# Mutating a nanobody against a PqqD family protein

The target was a PqqD family protein from Alteromonadaceae.

Target sequence: MPNKPNAVKLAESALVQKVSEEMVILDVNNGQYYTLNEVAADMVELVRLGSSTDEIVNAICSQYDAKESEVEADLHALLATLLDKQLVYSVD

Starting nanobody, numbered sequentially along the chain: QVQLVESGGGLVQAGGSLRLSCAASGRTYSIRKMGWFRQAPGKEREFVAVVRWKRDDTDYAHSVKGRFTISRDNAKNTVYLQMNSLKPEDTAVYYCAVDNNLITPSGSYYWGQGTQVTVSS

Co-folded model of the target and the binder:
């Protein structure tokens, strides 16, 4: 059983606002906020659109001309952080 | 991962100039900003200057504004610090810093090894 989700959704408590090319997520349960850089903001926008992790990796690789292995590792690290903070949940 | 290679430090007389360079390599596609911090003996590491990687958006510590200029060359993943009108109080180890973190505050800057700048009176 993989330790990494194939798909996630934003939790209702995660309020998202795009700011310039970046993103702020506010956790309404504890008042904590997080700033996502441009790459992470694009990743989370694709989460909001219902994209799978494989689809997100492909889109980011194309958009940033980046190595698939690096993007995949970064996406899974980001999702692990968001899962740990209960800002997203797995829907596999 | 990201690696930082700093150059340009040294000894200079007060009133003189130095130009620091810092080249990033490795995982550079997600760089958000790069900049410089410094640490004098017995003091905390302090912010000097930063530039956003996608915009001409710069910020400076008050103590260096007007004397130091930060610039970037995105094709080379390199940041520069032009230091003019140097004063003895600018003497410090200067650290290159890069923020390629996807999410803050869960991440921190990656740091270079530092380069010594010594300004003699």
């Amino acid at each position: 059983m993989p330790n990494k989700p194939n798909a996630v959704k934003l939790a209702e408590s995660a309020l998202v606002q795009k700011v310039s090319e970046e993103m702020v997520i506010l956790d309404v349960n504890n008042g904590q906020y997080y700033t996502l850089n441009e790459v992470a903001a694009d990743m989370v926008e694709l989460v909001r659109l219902g994209s799978s992790t494989d689809e997100i990796v492909n889109a980011i690789c194309s958009q940033y001309d980046a190595k698939e292995s690096e993007v995949e590792a970064d996406l899974h690290a980001l999702l692990a952080t968001l899962l740990d903070k209960q800002l997203v949940y797995s829907v596999d | 991962q990201v690696q930082l290679v700093e150059s340009g430090g040294g000894l200079v007389q007060a009133g003189g100039s130095l130009r620091l360079s810092c080249a990033a390599s490795g995982r550079t596609y997600s760089i958000r900003k790069m900049g410089w911090f410094r640490q004098a003996p017995g003091k905390e590491r302090e912010f000097v200057a930063v530039v956003r990687w996608k915009r001409d958006d710069t910020d400076y510590a008050h103590s260096v504004k007007g004397r130091f200029t930060i610039s970037r060359d995105n094709a080379k993943n390199t940041v520069y610090l032009q230091m003019n009108s140097l004063k003895p109080e600018d003497t410090a180890v200067y650290y290159c810093a890069v923020d390629n973190n996807l999410i803050t505050p869960s991440g921190s800057y990656y740091w270079g090894q530092g380069t010594q700048v010594t300004v003699s009176s």

Every structure and binding outcome here was computed rather than measured.

1. The first round combined R32I, R52S and R55K. The binder's Arg32 (CDR1) and Arg52 (CDR2) had formed salt bridges with target Glu22, Arg32 also lay against target Asn37, and Arg55 (CDR2) hydrogen-bonded to target Ser20. The predicted effect, relative to the starting design, was a large reduction in binding. No reliable pose emerged. Removing positive charge beside Glu22 was a plausible cause, though no mutation was isolated.

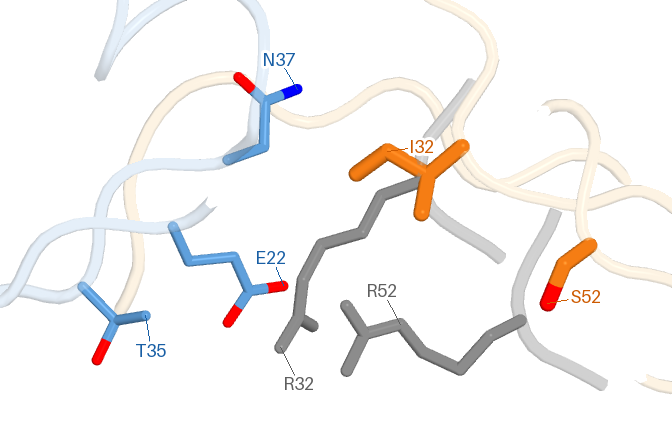
R32I and R52S near target Glu22, Thr35 and Asn37, with old side chains gray, new ones orange and target residues blue. Each close-up shows one of several predicted models, with close polar atoms joined by dashes; a bond that most other predictions lack is treated as absent in the text.

2. L102G removed a CDR3 side chain that had packed against target Val39, Ala40, Asp74 and Leu78. With glycine there, predicted affinity fell. The main-chain hydrogen bond to target Asn37 survived but the packing vanished, suggesting that this largely nonpolar patch needed filling.

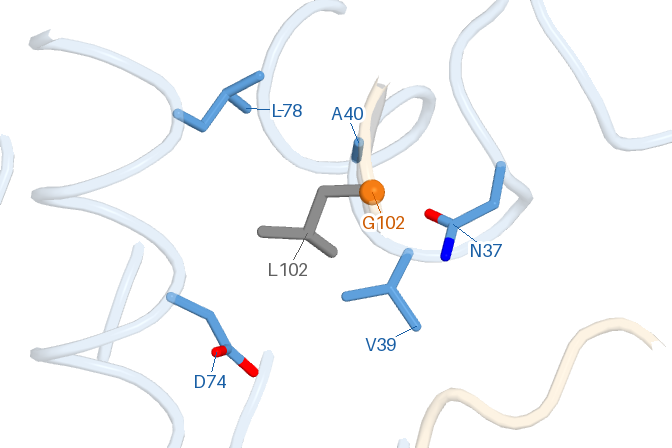
L102G with target Asn37, Val39, Ala40, Asp74 and Leu78.

3. R32Y replaced the arginine that had paired with target Glu22 and touched Asn37. The model returned essentially unaltered binding, and the starting design remained the current lead. Tyr32 hydrogen-bonded to Glu22 and packed against both residues, apparently compensating for the lost salt bridge.

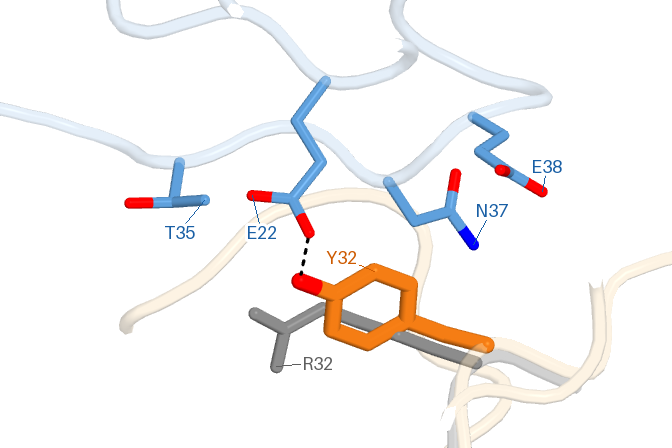
R32Y with target Glu22, Thr35, Asn37 and Glu38.

4. S106L altered a CDR3 serine that had no steady contact with the target. Carrying it, the binder was about unchanged in predicted binding, and the mutation was not kept. Leu106 only grazed target Thr81, probably burying too little surface to matter.

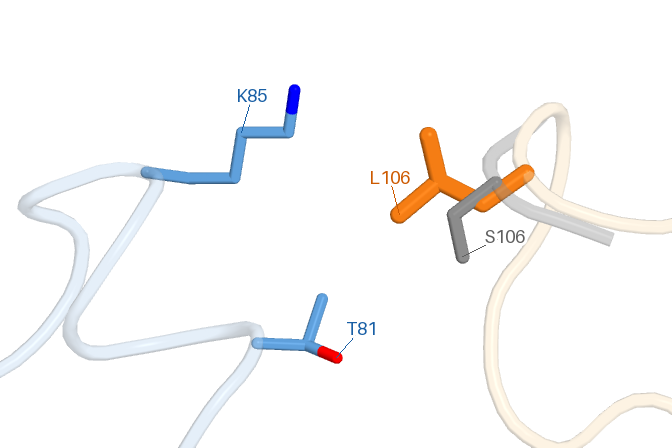
S106L with target Thr81 and Lys85.

5. Y29F, I103Q and P105W came together. In CDR1, Tyr29 had packed against target Val39, Tyr64, Ala66, Val71 and Asp74, hydrogen-bonding to the last. In CDR3, Ile103 had touched target Tyr34, Leu36, Leu78 and Thr81, and Pro105 had rested on Tyr34. The computed outlook for binding was strongly negative, with no dependable pose. The lost hydroxyl, the polar glutamine or the bulky tryptophan could each have contributed.

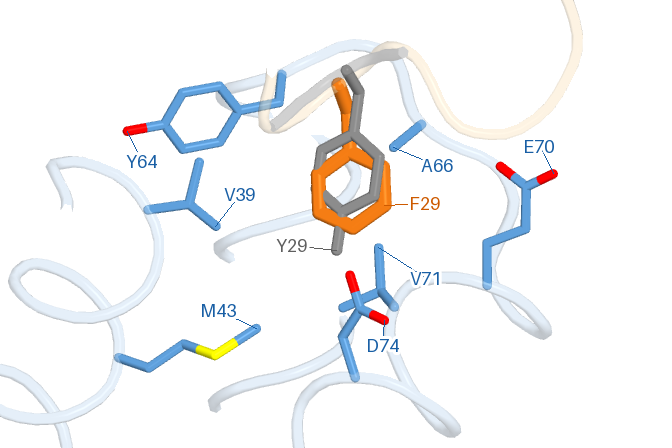
Y29F with target residues including Val39, Tyr64, Ala66, Val71 and Asp74.

6. This round made R27S, N101Y and T104I. Arg27 (CDR1) had touched target Glu70 and formed a salt bridge with Asp74, while Asn101 and Thr104 (CDR3) made backbone hydrogen bonds to target Asn37 and Thr35, respectively. Their predicted effect was to reduce binding relative to the current lead. The pose was uncertain, so loss of the salt bridge could not be separated from disturbance of CDR3.

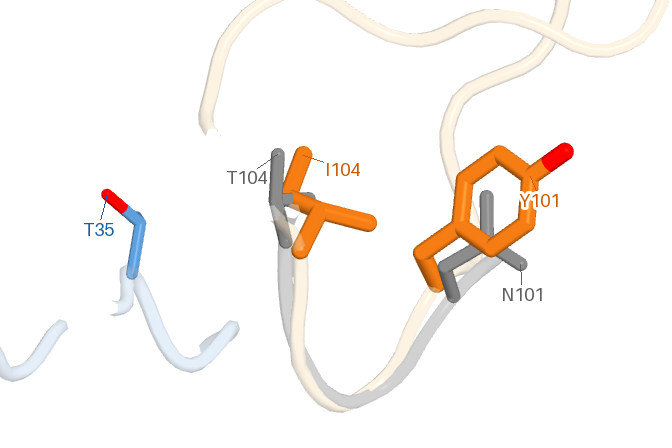
T104I and N101Y with target Thr35.

7. R32Y returned alongside K54F and P105T. Arg32 and Lys54 (CDR2) had formed salt bridges with target Glu22 and Glu38, respectively, and Pro105 had packed on target Tyr34. With all three in the binder, predicted affinity rose sharply, and this variant became the current lead. Tyr32 behaved as before, and Phe54 only brushed Glu38, which gained a salt bridge from binder Arg52. Thr105 hydrogen-bonded to target Thr35, binder Thr104 added a bond to that residue's backbone, and binder Leu102 reached target Met43. Unlike proline, threonine has a backbone NH and a hydroxyl, which may have suited pairing with the target strand. R32Y alone had been neutral, but the gain could not be assigned to any one mutation.

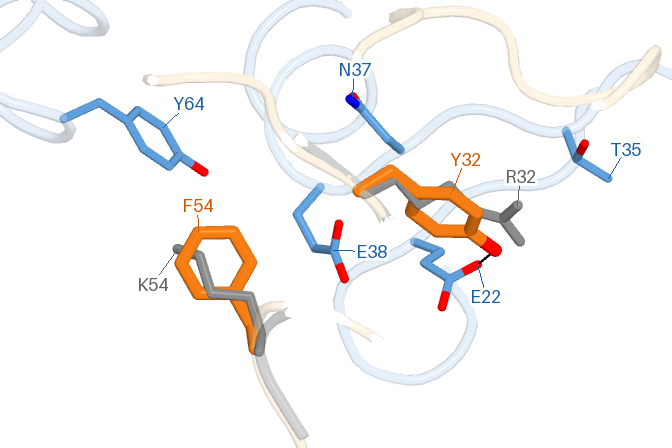
R32Y and K54F with target Glu22, Thr35, Asn37, Glu38 and Tyr64.

8. Y29L, S30E and R52K followed. Tyr29 had packed around target Val39 and hydrogen-bonded to Asp74, Ser30 (CDR1) made a backbone bond to target Asn37, and Arg52 bridged target Glu22 and Glu38. The model returned severely impaired binding and no trustworthy pose. Possible causes included the missing ring, a new carboxylate near an acidic surface, and lysine's poorer ability to span two glutamates.

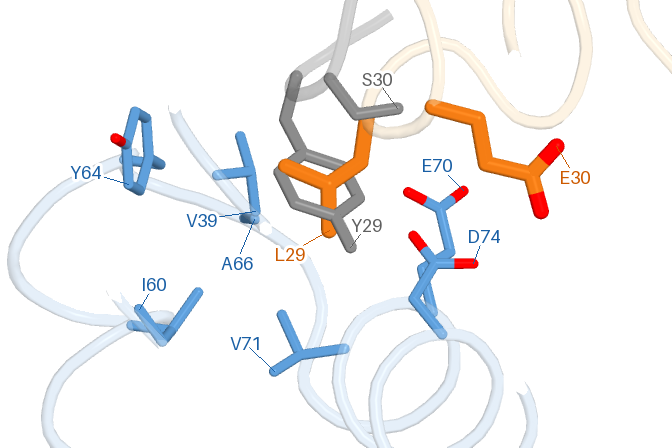
Y29L and S30E with target residues including Val39, Ala66, Val71 and Asp74.

9. R27E, R52S and N101Y changed the residues that had engaged target Glu70 and Asp74, Glu22 and Glu38, and Asn37, respectively. Carrying them, the binder was greatly impaired in predicted binding and could not be placed with confidence. Charge repulsion at position 27 and lost salt bridges at 52 were reasonable suspects.

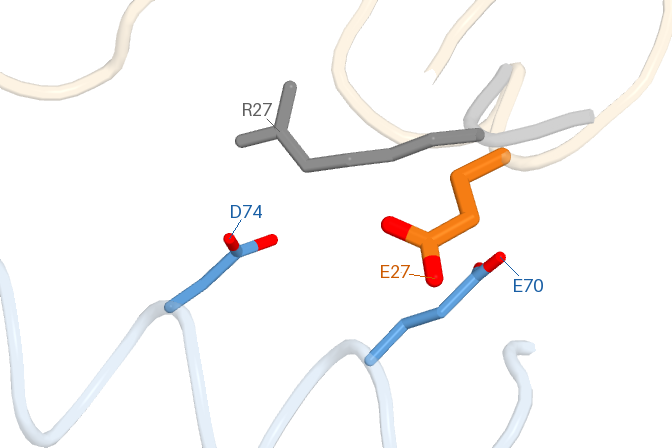
R27E, laid onto the earlier design's pose, with target Glu70 and Asp74.

10. I103P, T104P and T105L rewrote part of CDR3. Ile103 had packed on target Leu78 and Thr81, and both threonines had hydrogen-bonded to target Thr35. The modelled binding outlook was very unfavorable. Pro103 now touched target Leu36 and Asn37, Pro104 met Tyr34 and Leu82, and Leu105 met Ala77 and Thr81. The bonds to Thr35 disappeared, as did binder Tyr32's contacts with target Glu22 and Arg52's bridge to Glu38. New packing apparently could not replace strand pairing, for which proline lacks the backbone NH.

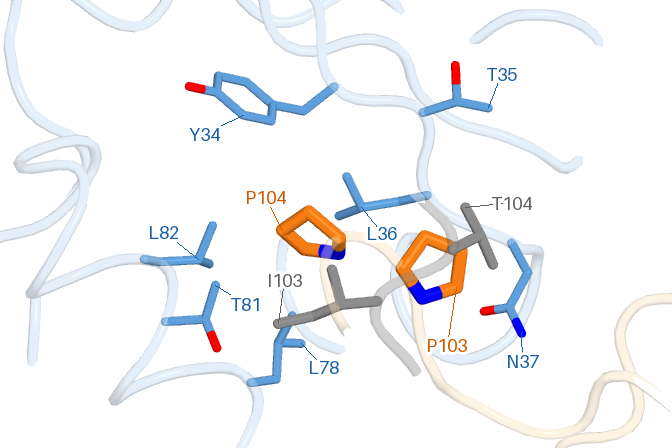
T104P and I103P, with the old binder laid onto the new pose, beside target residues including Tyr34, Thr35, Leu36 and Asn37.

11. L102Y replaced the leucine that had nestled among target Val39, Ala40, Met43, Asp74 and Leu78. Its predicted effect was to reduce binding greatly. Tyr102 kept the main-chain bond to target Asn37 and gained a hydrogen bond to Asp74, but lost Met43 and Leu78. The flat, polar-tipped side chain probably fitted this patch less well than leucine.

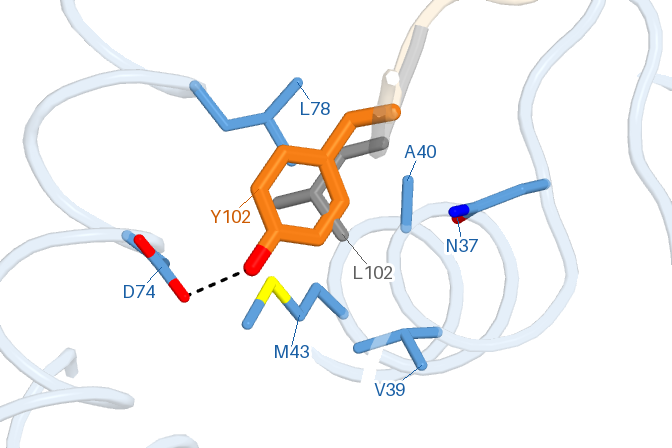
L102Y with target Asn37, Val39, Ala40, Met43, Asp74 and Leu78.

12. Y29I, S30Y and R55N were combined. Tyr29 had contacted target Val39, Ala66, Val71 and Asp74, Ser30 had bonded to Asn37, and Arg55 had skimmed Ser20. With these mutations, predicted affinity fell steeply. Ile29 retained only Ala66, and Asn55 made no steady contact. Tyr30 took over Val39 and the hydrogen bond to Asp74, but binder Arg52 lost target Glu38 and Leu102 lost Met43. A tyrosine one position along seemed an inadequate substitute, although the mutations were not tested separately.

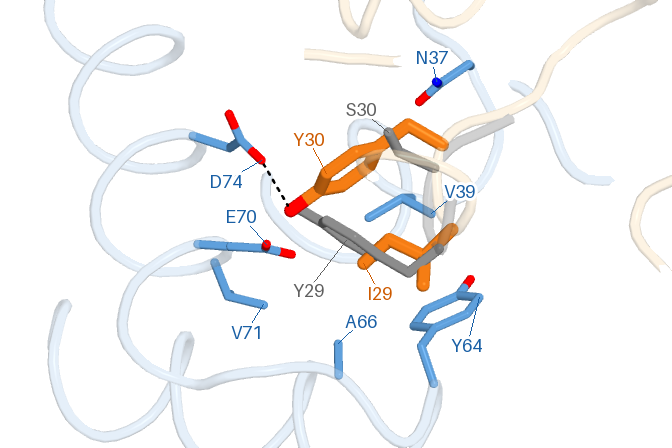
Y29I and S30Y with target residues including Asn37, Val39, Ala66, Val71 and Asp74.

13. Y32P replaced the tyrosine that had hydrogen-bonded to target Glu22 and packed on Glu22 and Asn37. The model returned much weaker binding, without a credible pose. Unlike arginine or tyrosine, proline offers Glu22 no hydrogen-bond donor, and it may also have distorted CDR1.

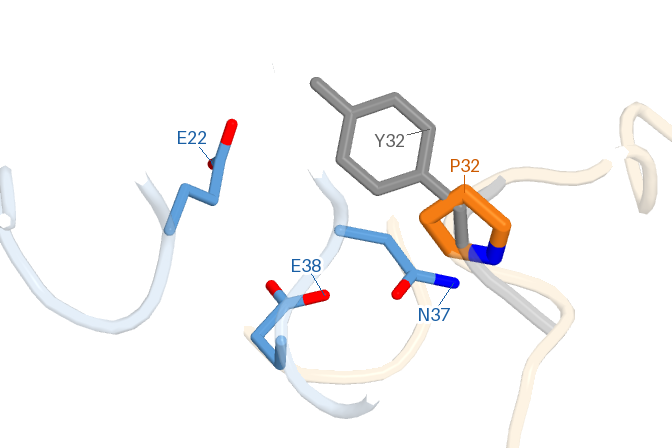
Y32P, laid onto the earlier design's pose, with target Glu22, Asn37 and Glu38.

14. L102H revisited the leucine seated against target Val39, Ala40, Met43, Asp74 and Leu78. Carrying histidine, the binder was heavily impaired in predicted binding. His102 kept the main-chain bond to target Asn37 but lost Val39 and Leu78. Glycine, tyrosine and histidine had all forfeited Leu78, which pointed to a need for aliphatic packing there.

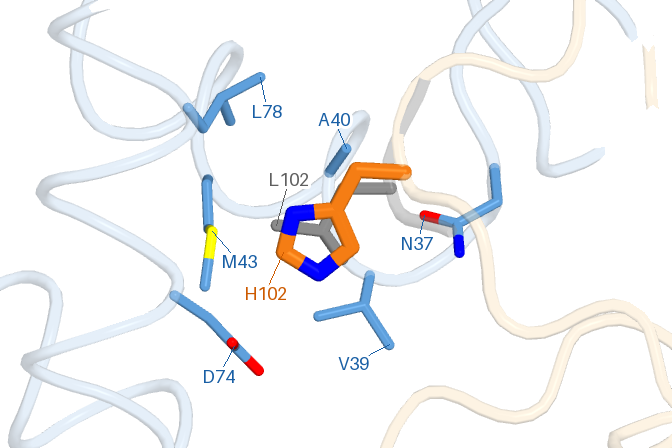
L102H with target Asn37, Val39, Ala40, Met43, Asp74 and Leu78.

15. R27L replaced the arginine that had touched target Glu70 and paired with Asp74. The computed binding outlook was negative. Leu27 found no steady partner, and the pose shifted. Binder Tyr29 left target Ala66 and Val71 for Ala77 and lost its hydrogen bond to Asp74, which bonded to binder Ser30 instead. The salt bridge had probably helped hold CDR1 in place.

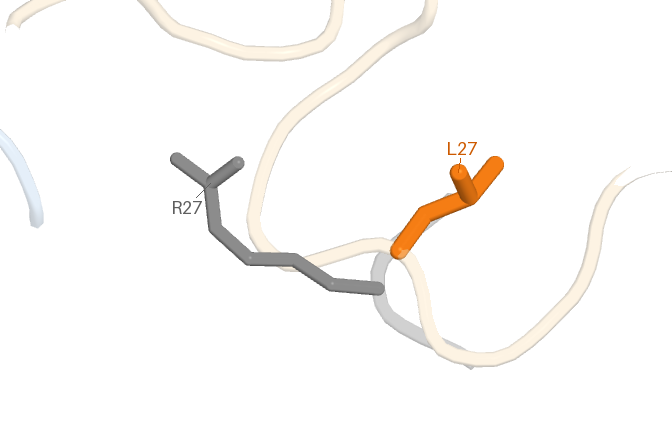
R27L, with the old binder laid onto the new pose.

16. F54R changed the CDR2 phenylalanine that had only brushed target Glu38. Its predicted effect was to improve binding, and the variant became the current lead. Arg54 packed against target Glu38 and Tyr64. It formed no salt bridge, so the benefit probably came from its reach, perhaps helped by positive charge near an acidic surface.

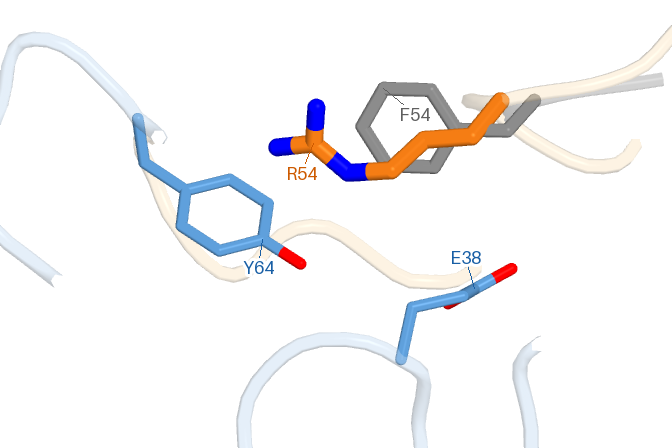
F54R with target Glu38 and Tyr64.

The round 16 variant was the best overall. It differed from the start by R32Y, K54R and P105T, had a confidently modelled interface, and was predicted to bind far better.

Final sequence: QVQLVESGGGLVQAGGSLRLSCAASGRTYSIYKMGWFRQAPGKEREFVAVVRWRRDDTDYAHSVKGRFTISRDNAKNTVYLQMNSLKPEDTAVYYCAVDNNLITTSGSYYWGQGTQVTVSS

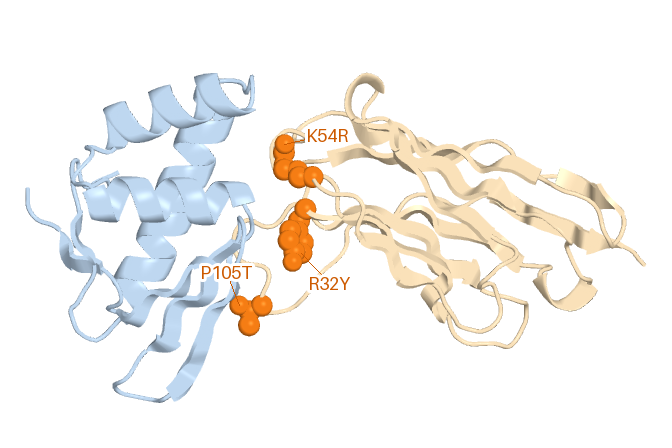
The final complex, with the target pale blue, the binder pale orange and side chains that differ from the start as orange spheres.

Against this target, the predictions favored a CDR3 that paired with target Thr35 and Asn37 through backbone hydrogen bonds, with threonines at binder positions 104 and 105 adding further bonds. Beside that pairing, they favored aliphatic side chains: Leu102 against target Ala40, Met43 and Leu78, and Ile103 against Leu78 and Thr81.

Around the target's acidic residues, the predictions favored positive charge or hydrogen-bond donors on the binder: Arg27 and Tyr29 at Asp74, tyrosine or arginine at position 32 facing Glu22, Arg52 between Glu22 and Glu38, and Arg54 against Glu38 and Tyr64. The final model also paired binder Arg55 with Glu22. Support for positions 29, 52, 55 and 103 to 105 came only from contacts and combined mutations.

The clearest things to avoid were glycine or a polar ring at binder position 102, proline at 32 and leucine at 27. Less certainly, the predictions disfavored acidic residues in CDR1 and prolines in the pairing stretch of CDR3.